Designing a minibinder against a GntR family transcription regulator

How does a small protein grip a surface that mixes oily side chains with charged and polar ones? Covering nonpolar groups is generally favorable, but a polar group stripped of water needs a new partner. This site, on a GntR family transcription regulator from Alphaproteobacteria, presents both kinds across its helices, strands and loops. All structures and binding outcomes described here are computed predictions rather than measurements.

The target sequence, which may be one domain of the protein: MSIERSSPIPLYFQLAGELRAAIESGAYPPGSKLPTEGELCQQYDVSRSVVRQALQSLAHDNLIETERGRGAFVLERKVPIALVQQLDPLLESMAKAGFKLTTRVLKQERIKPPAHVAEQIGENDAVFLERLRYADGVVFLVVRNFLPYSRFPDLLQSKELEDVSLYQYLAKRYNAVATTGKRQVELARINEEAIAAQLHVEMNSYVLFNREVTYDQNKQVLEYYESWHHPDRTRLTIDLHRTY

The starting minibinder, 94 residues long: SKVAEIIQAMSDKQFTELNKIMLEAMLDFYKKKGKKKFTPEERKELDEKLLEVIEKFFKKHGFSLEGWSDEELDELVETFKILGLMHNGPPNFN

The predicted pose of the binder on its target:
Amino acid sequence: MSIERSSPIPLYFQLAGELRAAIESGAYPPGSKLPTEGELCQQYDVSRSVVRQALQSLAHDNLIETERGRGAFVLERKVPIALVQQLDPLLESMAKAGFKLTTRVLKQERIKPPAHVAEQIGENDAVFLERLRYADGVVFLVVRNFLPYSRFPDLLQSKELEDVSLYQYLAKRYNAVATTGKRQVELARINEEAIAAQLHVEMNSYVLFNREVTYDQNKQVLEYYESWHHPDRTRLTIDLHRTY
Amino acid sequence: SKVAEIIQAMSDKQFTELNKIMLEAMLDFYKKKGKKKFTPEERKELDEKLLEVIEKFFKKHGFSLEGWSDEELDELVETFKILGLMHNGPPNFN
Repeated sequence: MSIERSSPIPLYFQLAGELRAAIESGAYPPGSKLPTEGELCQQYDVSRSVVRQALQSLAHDNLIETERGRGAFVLERKVPIALVQQLDPLLESMAKAGFKLTTRVLKQERIKPPAHVAEQIGENDAVFLERLRYADGVVFLVVRNFLPYSRFPDLLQSKELEDVSLYQYLAKRYNAVATTGKRQVELARINEEAIAAQLHVEMNSYVLFNREVTYDQNKQVLEYYESWHHPDRTRLTIDLHRTY
Repeated sequence: SKVAEIIQAMSDKQFTELNKIMLEAMLDFYKKKGKKKFTPEERKELDEKLLEVIEKFFKKHGFSLEGWSDEELDELVETFKILGLMHNGPPNFN
């Protein structure tokens, strides 16, 4: 697509749109360097002021990062993850996001959970799931789910967990509807080679780590889970409503 | 509960289709109201719209809401609102 000079849309906005499309299509892949301001001026036949405004727009949207004297570099496209699950922010995110989300189940086992997990789920017998989640074919999340075995034994034999939401499965098969929970998010250093390999990050990298206990509509524990979020491919988001 | 009973009575195909229709209705409502946060009045309007969607779906498939209390209808709407948001596994849900 090219710049339309007769359009009421500002040139910098049009240029930002062109560069955004090129980033999203992979013409400028993550980690690559954009053309210099001078090269962009020549390529699009626009002023340096227009180019600078376009690059500032992309930087404010976290699509690029500029380094003084080194140029502009393309960032990983981030999957927005709401810190607080509320209707309005989720609908806005879903209306704007064009990600195709898929899930792969790596482990589906009965185990004796670690003591801290047993405390959260209230028993020493768990259905353990290890799952990878992908956005547009790129992994952004590793999750380990621990569910009370006494409540959900048939999960061990389910063949549906890559095709349907875990929570929709539990609602349909067990009348267990996820309604409330306690979520904690922190930076964590990866110290397991398997997690590093699965997320495609280096050992000892810092990642966003989430732990949550989830309860159903009858206040019974549904699961405890831990998840590791790729630092370059996720963004935690919260909309604040201040009421005093 | 009546909500639990009706969920169990639905086929897998019916359950999936209702969750999809609920998500579509919520997204359509959001688009028509724009990007602003919903007011309490708009949330009530959404809930009324969602109940209408559920009523039409249930009537089409032979499920009756006759005799349901307002409290039971509120539970139904809230349950399928939650399940609809989970359709196709948005990033914030398992």

Every swap is made in the binder. Each mutant is built on and compared with the current lead, the best design so far, which at first is the starting design.

What follows from changing histidine 87 to glutamine, in the loop after the binder's fourth helix?

Prediction: Computed affinity stays about the same, and the swap is not kept. His87 only grazes target Gln168, and glutamine brushes that residue and Ser165 just as lightly. Neither polar side chain seems to contribute much.

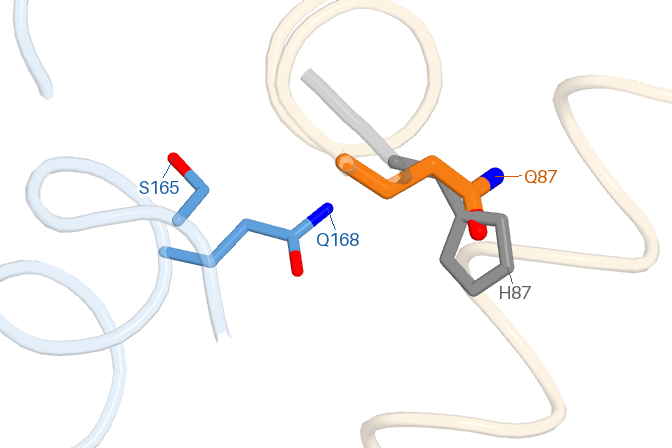
Histidine 87 to glutamine, with the old side chain gray, the new one orange and target Ser165 and Gln168 blue. Each close-up shows one of several predicted models, with close polar atoms joined by dashes; the text counts only contacts that most of the models share.

How does the second helix respond to changing phenylalanine 15 to methionine?

Prediction: Predicted affinity falls sharply, so Phe15 stays. Its ring rests against target Gln168 and Lys172, whereas the mutant cannot be placed reliably on the target. A flat ring may cover the carbon stems of these polar residues better than a flexible chain does.

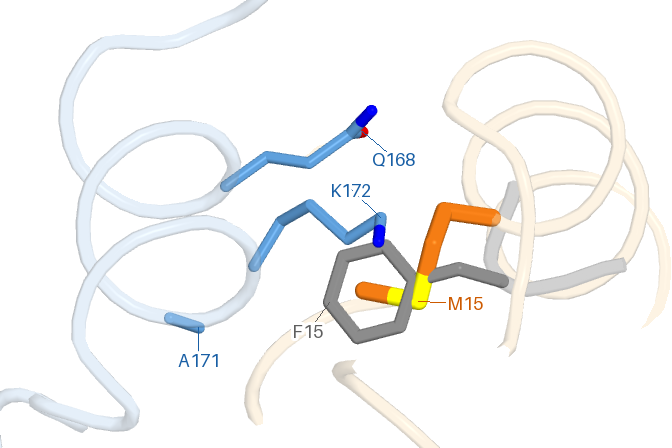
Phenylalanine 15 to methionine, beside target Gln168, Ala171 and Lys172.

What about leucine 46 to tryptophan, in the third helix?

Prediction: This swap is expected to reduce affinity greatly and is dropped. Leu46 makes only glancing contact with target Leu87, and the mutant has no dependable bound structure. The much larger tryptophan might crowd the interface or the binder's own helices.

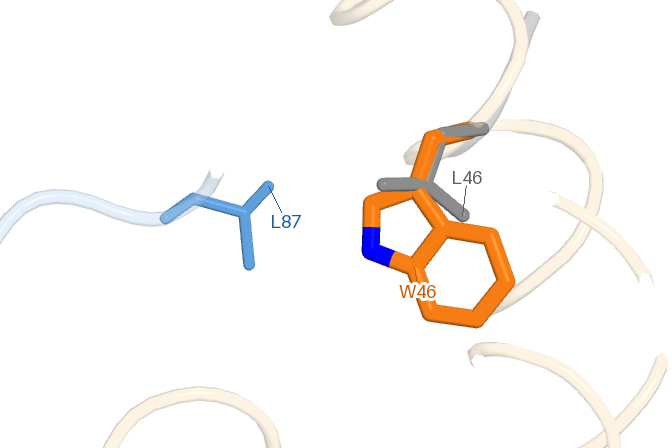
Leucine 46 to tryptophan near target Leu87, with the mutant laid onto the current lead's pose.

What happens when arginine 43 to threonine, leucine 85 to lysine and proline 91 to valine are combined?

Prediction: There is a large predicted loss, and none is kept. In the current lead, Arg43 of the third helix forms a salt bridge with target Asp88, Leu85 of the fourth lies against target Leu87, Leu90 and Leu91, and loop residue Pro91 meets target Val79, Ile81, Leu101 and Phe140. The mutant's placement is uncertain. Losing the bridge or burying a charge among leucines could be costly, but the effects cannot be separated.

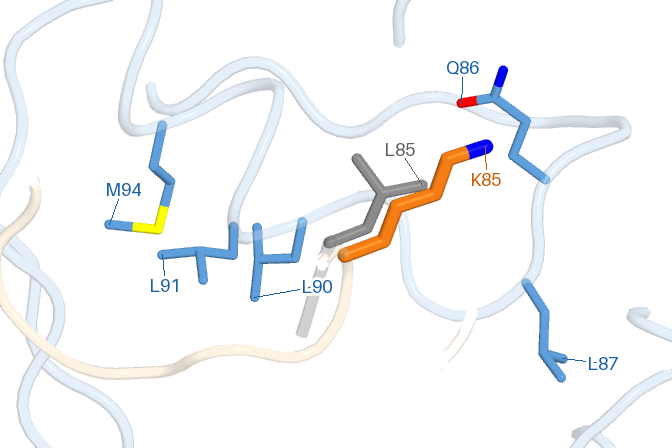
Leucine 85 to lysine, among target Leu87, Leu90, Leu91 and Met94.

How does a mutant with methionine 10 to tyrosine, leucine 85 to phenylalanine and proline 90 to glycine fare?

Prediction: Modelled affinity falls steeply, and the current lead stands. Binder loop residues Met10 and Pro90 make backbone hydrogen bonds to target Lys172 and Arg133, respectively. No trustworthy complex emerges after the swaps. Phenylalanine may fit the target's leucines poorly, or glycine may loosen the loop, but no single swap can be blamed.

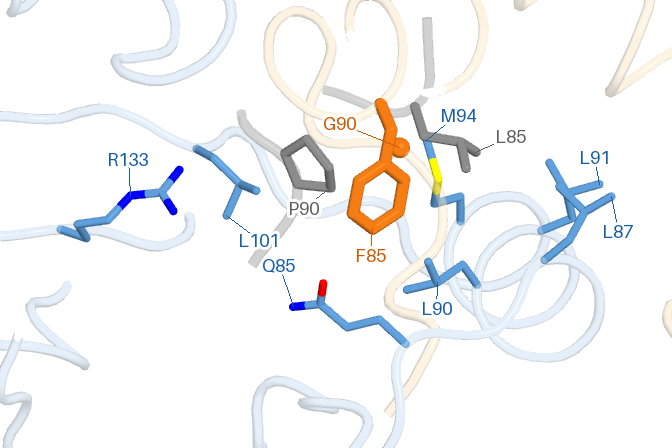
Leucine 85 to phenylalanine and proline 90 to glycine, laid onto the current lead's pose near target Leu87, Leu90, Leu91 and Arg133.

What is the effect of asparagine 19 to glycine together with phenylalanine 38 to glycine?

Prediction: The pair is expected to reduce affinity markedly and is discarded. Binder Asn19 skims target Gln168, while Phe38, in a loop, covers target Asp88 and Leu91 and makes a backbone hydrogen bond to that aspartate. The mutant's contacts cannot be read with confidence. Glycine removes the ring at 38 and may weaken the second helix at 19.

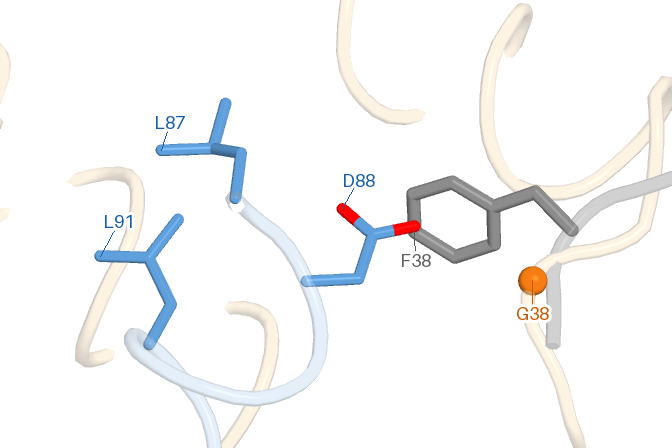
Phenylalanine 38 to glycine, next to target Leu87, Asp88 and Leu91.

What does asparagine 92 to glycine do in the binder's tail, its C-terminal loop?

Prediction: Expected affinity is essentially unchanged, and Asn92 remains. It touches target Ile81, Ala82, Gln85 and Leu90, with hydrogen bonds to Ala82 and Gln85. Glycine instead makes a backbone hydrogen bond to target Arg183, which suggests that the tail can settle in more than one way.

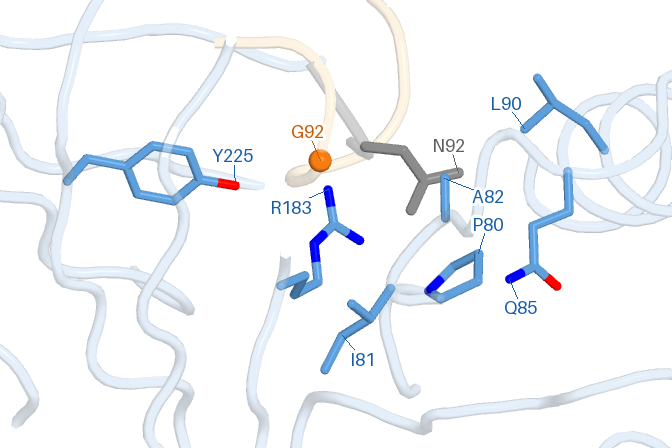
Asparagine 92 to glycine, with target Ile81, Ala82, Gln85, Leu90 and Arg183.

What comes of pairing arginine 43 to aspartate with leucine 85 to phenylalanine?

Prediction: A large predicted loss rules out the pair. Aspartate puts a negative charge where binder Arg43 pairs with target Asp88, and phenylalanine adds bulk against the target's leucines. Repulsion and crowding are both plausible, though neither is isolated and the mutant has no reliable placement.

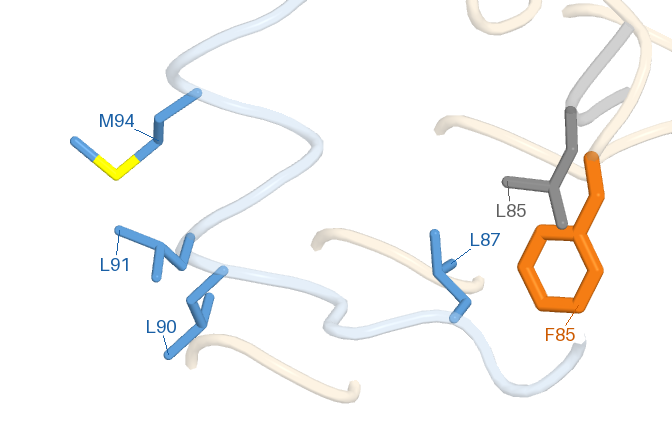
Leucine 85 to phenylalanine, facing target Leu87, Leu90, Leu91 and Met94.

How do isoleucine 7 to threonine, tyrosine 30 to glutamate and phenylalanine 38 to aspartate act together?

Prediction: Predicted affinity falls, and the swaps are set aside. Ile7, in the binder's first helix, leans on target Lys172, and Tyr30, in the second, lies over target Leu91, Glu92 and Ala95. How the mutant would sit is unclear. Replacing rings with acids near target Asp88 and Glu92 may trade packing for repulsion.

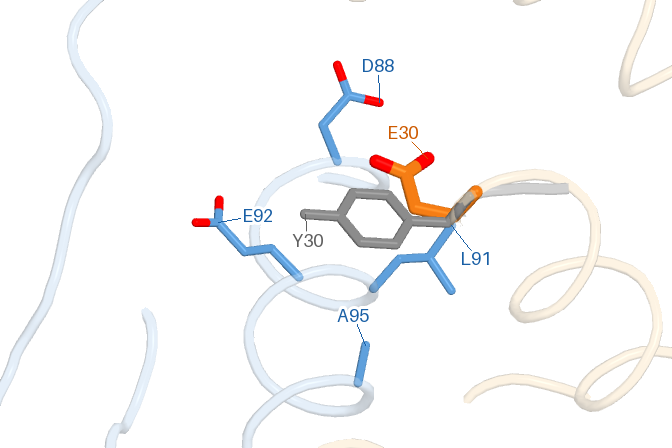
Tyrosine 30 to glutamate, laid onto the current lead's pose beside target Asp88, Leu91, Glu92 and Ala95.

What results from methionine 86 to glutamine, in the fourth helix?

Prediction: Predicted affinity rises sharply, and this mutant becomes the current lead. Both side chains rest on target Tyr167 and Gln168, and the binder's tail loses some packing, so the contacts do not explain the gain. An amide may simply suit these partly polar surroundings better.

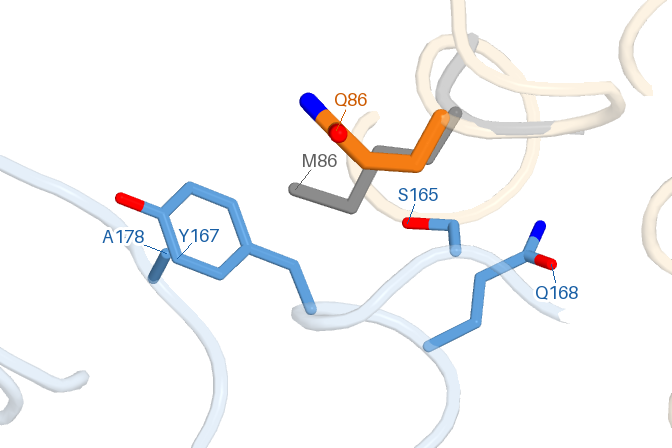
Methionine 86 to glutamine, with target Ser165, Tyr167, Gln168 and Ala178.

What follows from threonine 16 to tyrosine plus lysine 35 to alanine?

Prediction: The pair is expected to enhance affinity, and both swaps join the current lead. Thr16, in the second helix, has no lasting target contact, whereas tyrosine reaches target Val164 and Gln168. Loop position 35 makes no steady contact either way. Binder Gln86 also gains a hydrogen bond to the backbone of target Ala178 while losing its packing on Gln168. The added ring is a plausible cause, but it is not tested alone.

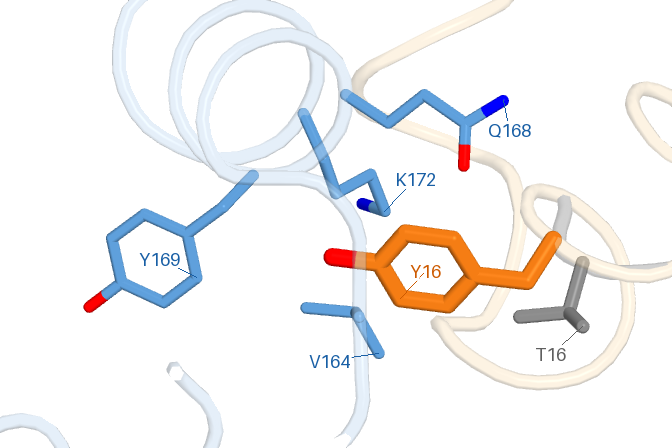
Threonine 16 to tyrosine, near target Val164, Gln168, Tyr169 and Lys172.

How does tyrosine 30 to alanine compare?

Prediction: The result is a predicted loss, so Tyr30 is retained. Its ring spans target Leu91, Glu92 and Ala95, while alanine scarcely reaches Leu91 and Ala95. A methyl group appears too small to cover this face of the target helix.

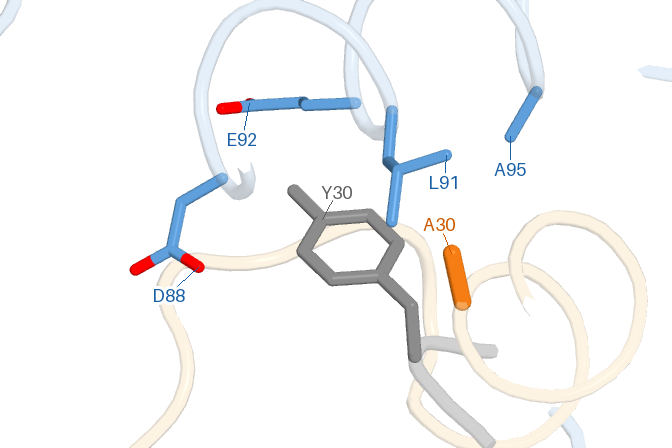
Tyrosine 30 to alanine, opposite target Leu91, Glu92 and Ala95.

And phenylalanine 38 to leucine?

Prediction: Computed affinity falls, leaving the current lead in place. Binder Phe38 now sits against target Leu87 and Leu91 and makes a backbone hydrogen bond to Asp88. Leucine keeps only a faint touch on that aspartate. Both side chains are nonpolar, so size or shape probably accounts for the difference.

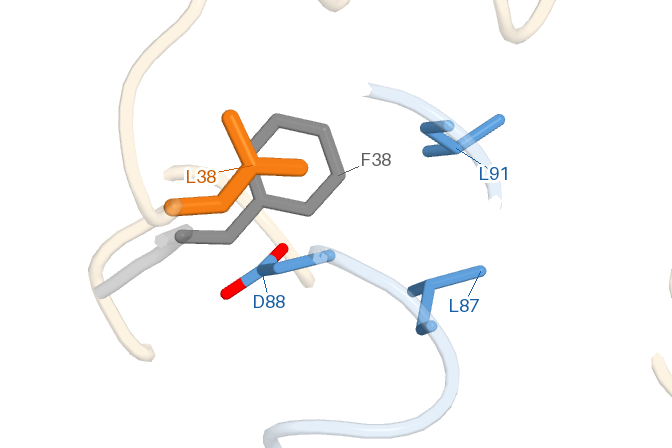
Phenylalanine 38 to leucine, beside target Leu87, Asp88 and Leu91.

What does proline 90 to valine do in the tail?

Prediction: Modelled affinity holds about level, and the mutant is not adopted. Proline now touches target Met94, and valine adds target Leu90. Other contacts come and go, with binder Leu85 losing target Leu91, so the changes may cancel.

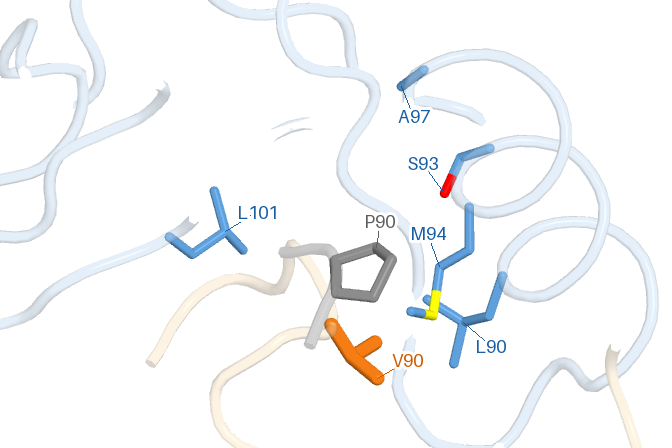
Proline 90 to valine, near target Leu90, Met94 and Leu101.

What happens when phenylalanine 38 to leucine and proline 90 to valine accompany asparagine 88 to lysine?

Prediction: There is a predicted gain, and all three swaps enter the current lead. In the tail, Asn88 only brushes target Arg133, Asp163 and Ser165. Lys88 lies along target Asp163, hydrogen bonds to its backbone, and makes a backbone hydrogen bond to target Arg133. Binder Leu38 keeps the backbone bond to target Asp88, and Val90 rests on target Met94. Since the other swaps do not help singly, the long, positive lysine beside an acidic residue is the likeliest contributor, though it may depend on them.

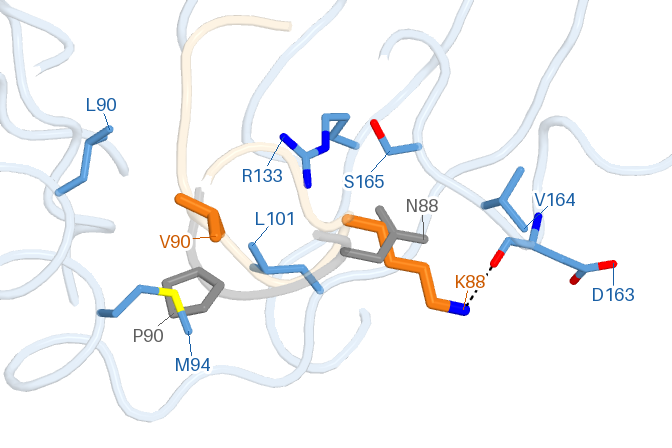
Asparagine 88 to lysine and proline 90 to valine, with target Met94, Arg133, Asp163 and Ser165.

How does a mutant carrying aspartate 12 to glutamate, lysine 37 to threonine and phenylalanine 93 to lysine fare?

Prediction: The set is expected to reduce affinity and is not kept. In the current lead, tail residue Phe93 fills a largely nonpolar pocket formed by target Ile81, Leu83, Arg183, Val185, Asn210, Tyr225, His229 and Leu236. Lysine instead lies against target Tyr167 and Tyr225, near the like charge of Arg183, and binder Asn94 loses hydrogen bonds to target Asn145, Tyr167 and Glu223. Binder Glu12, in the second helix, remains near the like-charged target Glu160, while loop residue Thr37 adds a hydrogen bond to target Asp239. The disturbed tail is a likely but unproven cause.

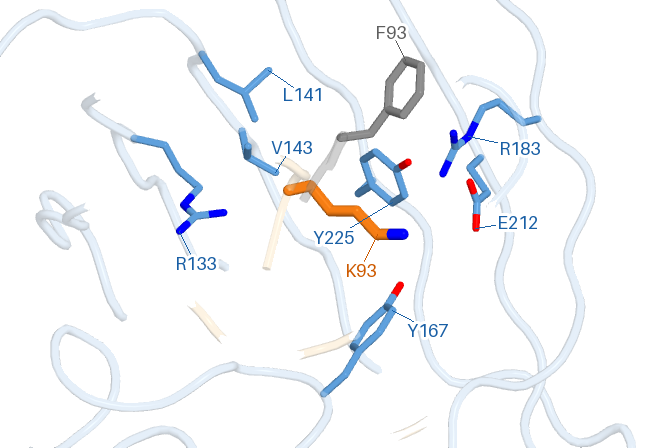
Phenylalanine 93 to lysine, among target Tyr167, Arg183 and Tyr225.

What is the combined effect of tyrosine 16 to threonine, glutamine 86 to tyrosine and phenylalanine 93 to glycine?

Prediction: Predicted affinity falls a long way, and the current lead is unchanged. Binder Thr16 gives up contact with target Val164 and Gln168. Tyr86 meets target Val84, Tyr167 and Gln168 but lacks the glutamine's hydrogen bonds to Ser165 and Ala178. Gly93 makes backbone hydrogen bonds to target Arg131 and Asn145, yet has no side chain to fill the pocket. Binder Lys88 also loses its hydrogen bonds. Any of the swaps could contribute.

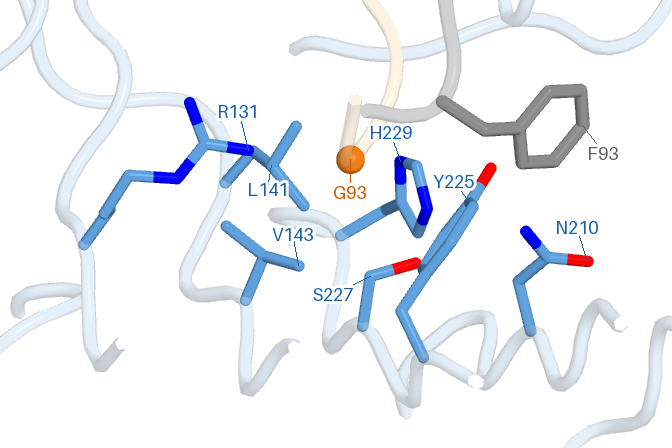
Phenylalanine 93 to glycine, with target Arg131, Asn210, Tyr225 and His229.

The best design overall carries threonine 16 to tyrosine, lysine 35 to alanine, phenylalanine 38 to leucine, methionine 86 to glutamine, asparagine 88 to lysine and proline 90 to valine. Its predicted affinity is far above that of the start, and its interface is modelled with confidence.

Its sequence: SKVAEIIQAMSDKQFYELNKIMLEAMLDFYKKKGAKKLTPEERKELDEKLLEVIEKFFKKHGFSLEGWSDEELDELVETFKILGLQHKGVPNFN

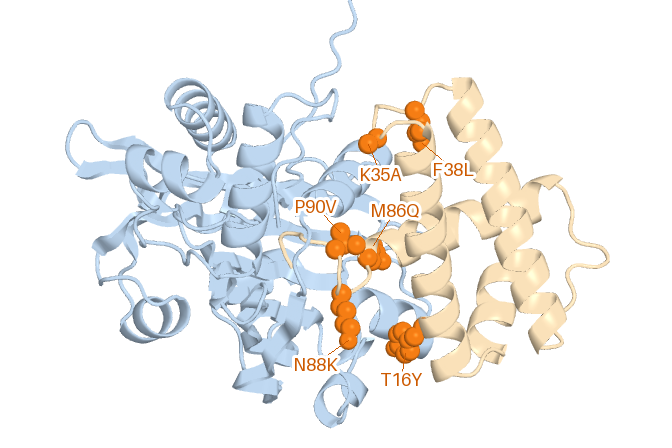
The whole final complex, with the target pale blue, the binder pale orange and side chains that differ from the start as orange spheres.

What, then, does this target want? Along the target helix from Leu87 to Ala95, the predictions favor nonpolar cover from binder Met26, Leu27, Tyr30 and Leu85, with Arg43 pairing with target Asp88. Around target Gln168 and Lys172, they favor an aromatic ring at binder position 15 and probably at 16. Glutamine at 86 gives the clearest predicted gain from a single swap, and lysine at 88 appears to suit target Asp163. In the binder's tail, the favored arrangement puts Phe93 in the pocket and lets Asn94 hydrogen bond to target Arg131, Asn145, Tyr167 and Glu223.

Binder positions 87, 90 and 92 tolerate the single swaps tried. The predictions argue against methionine at 15, alanine at 30, tryptophan at 46 and leucine at 38 on its own. Less certainly, because the swaps come in groups, they also disfavor replacing Leu85 or Phe93 and placing acidic side chains near target Asp88 and Glu92.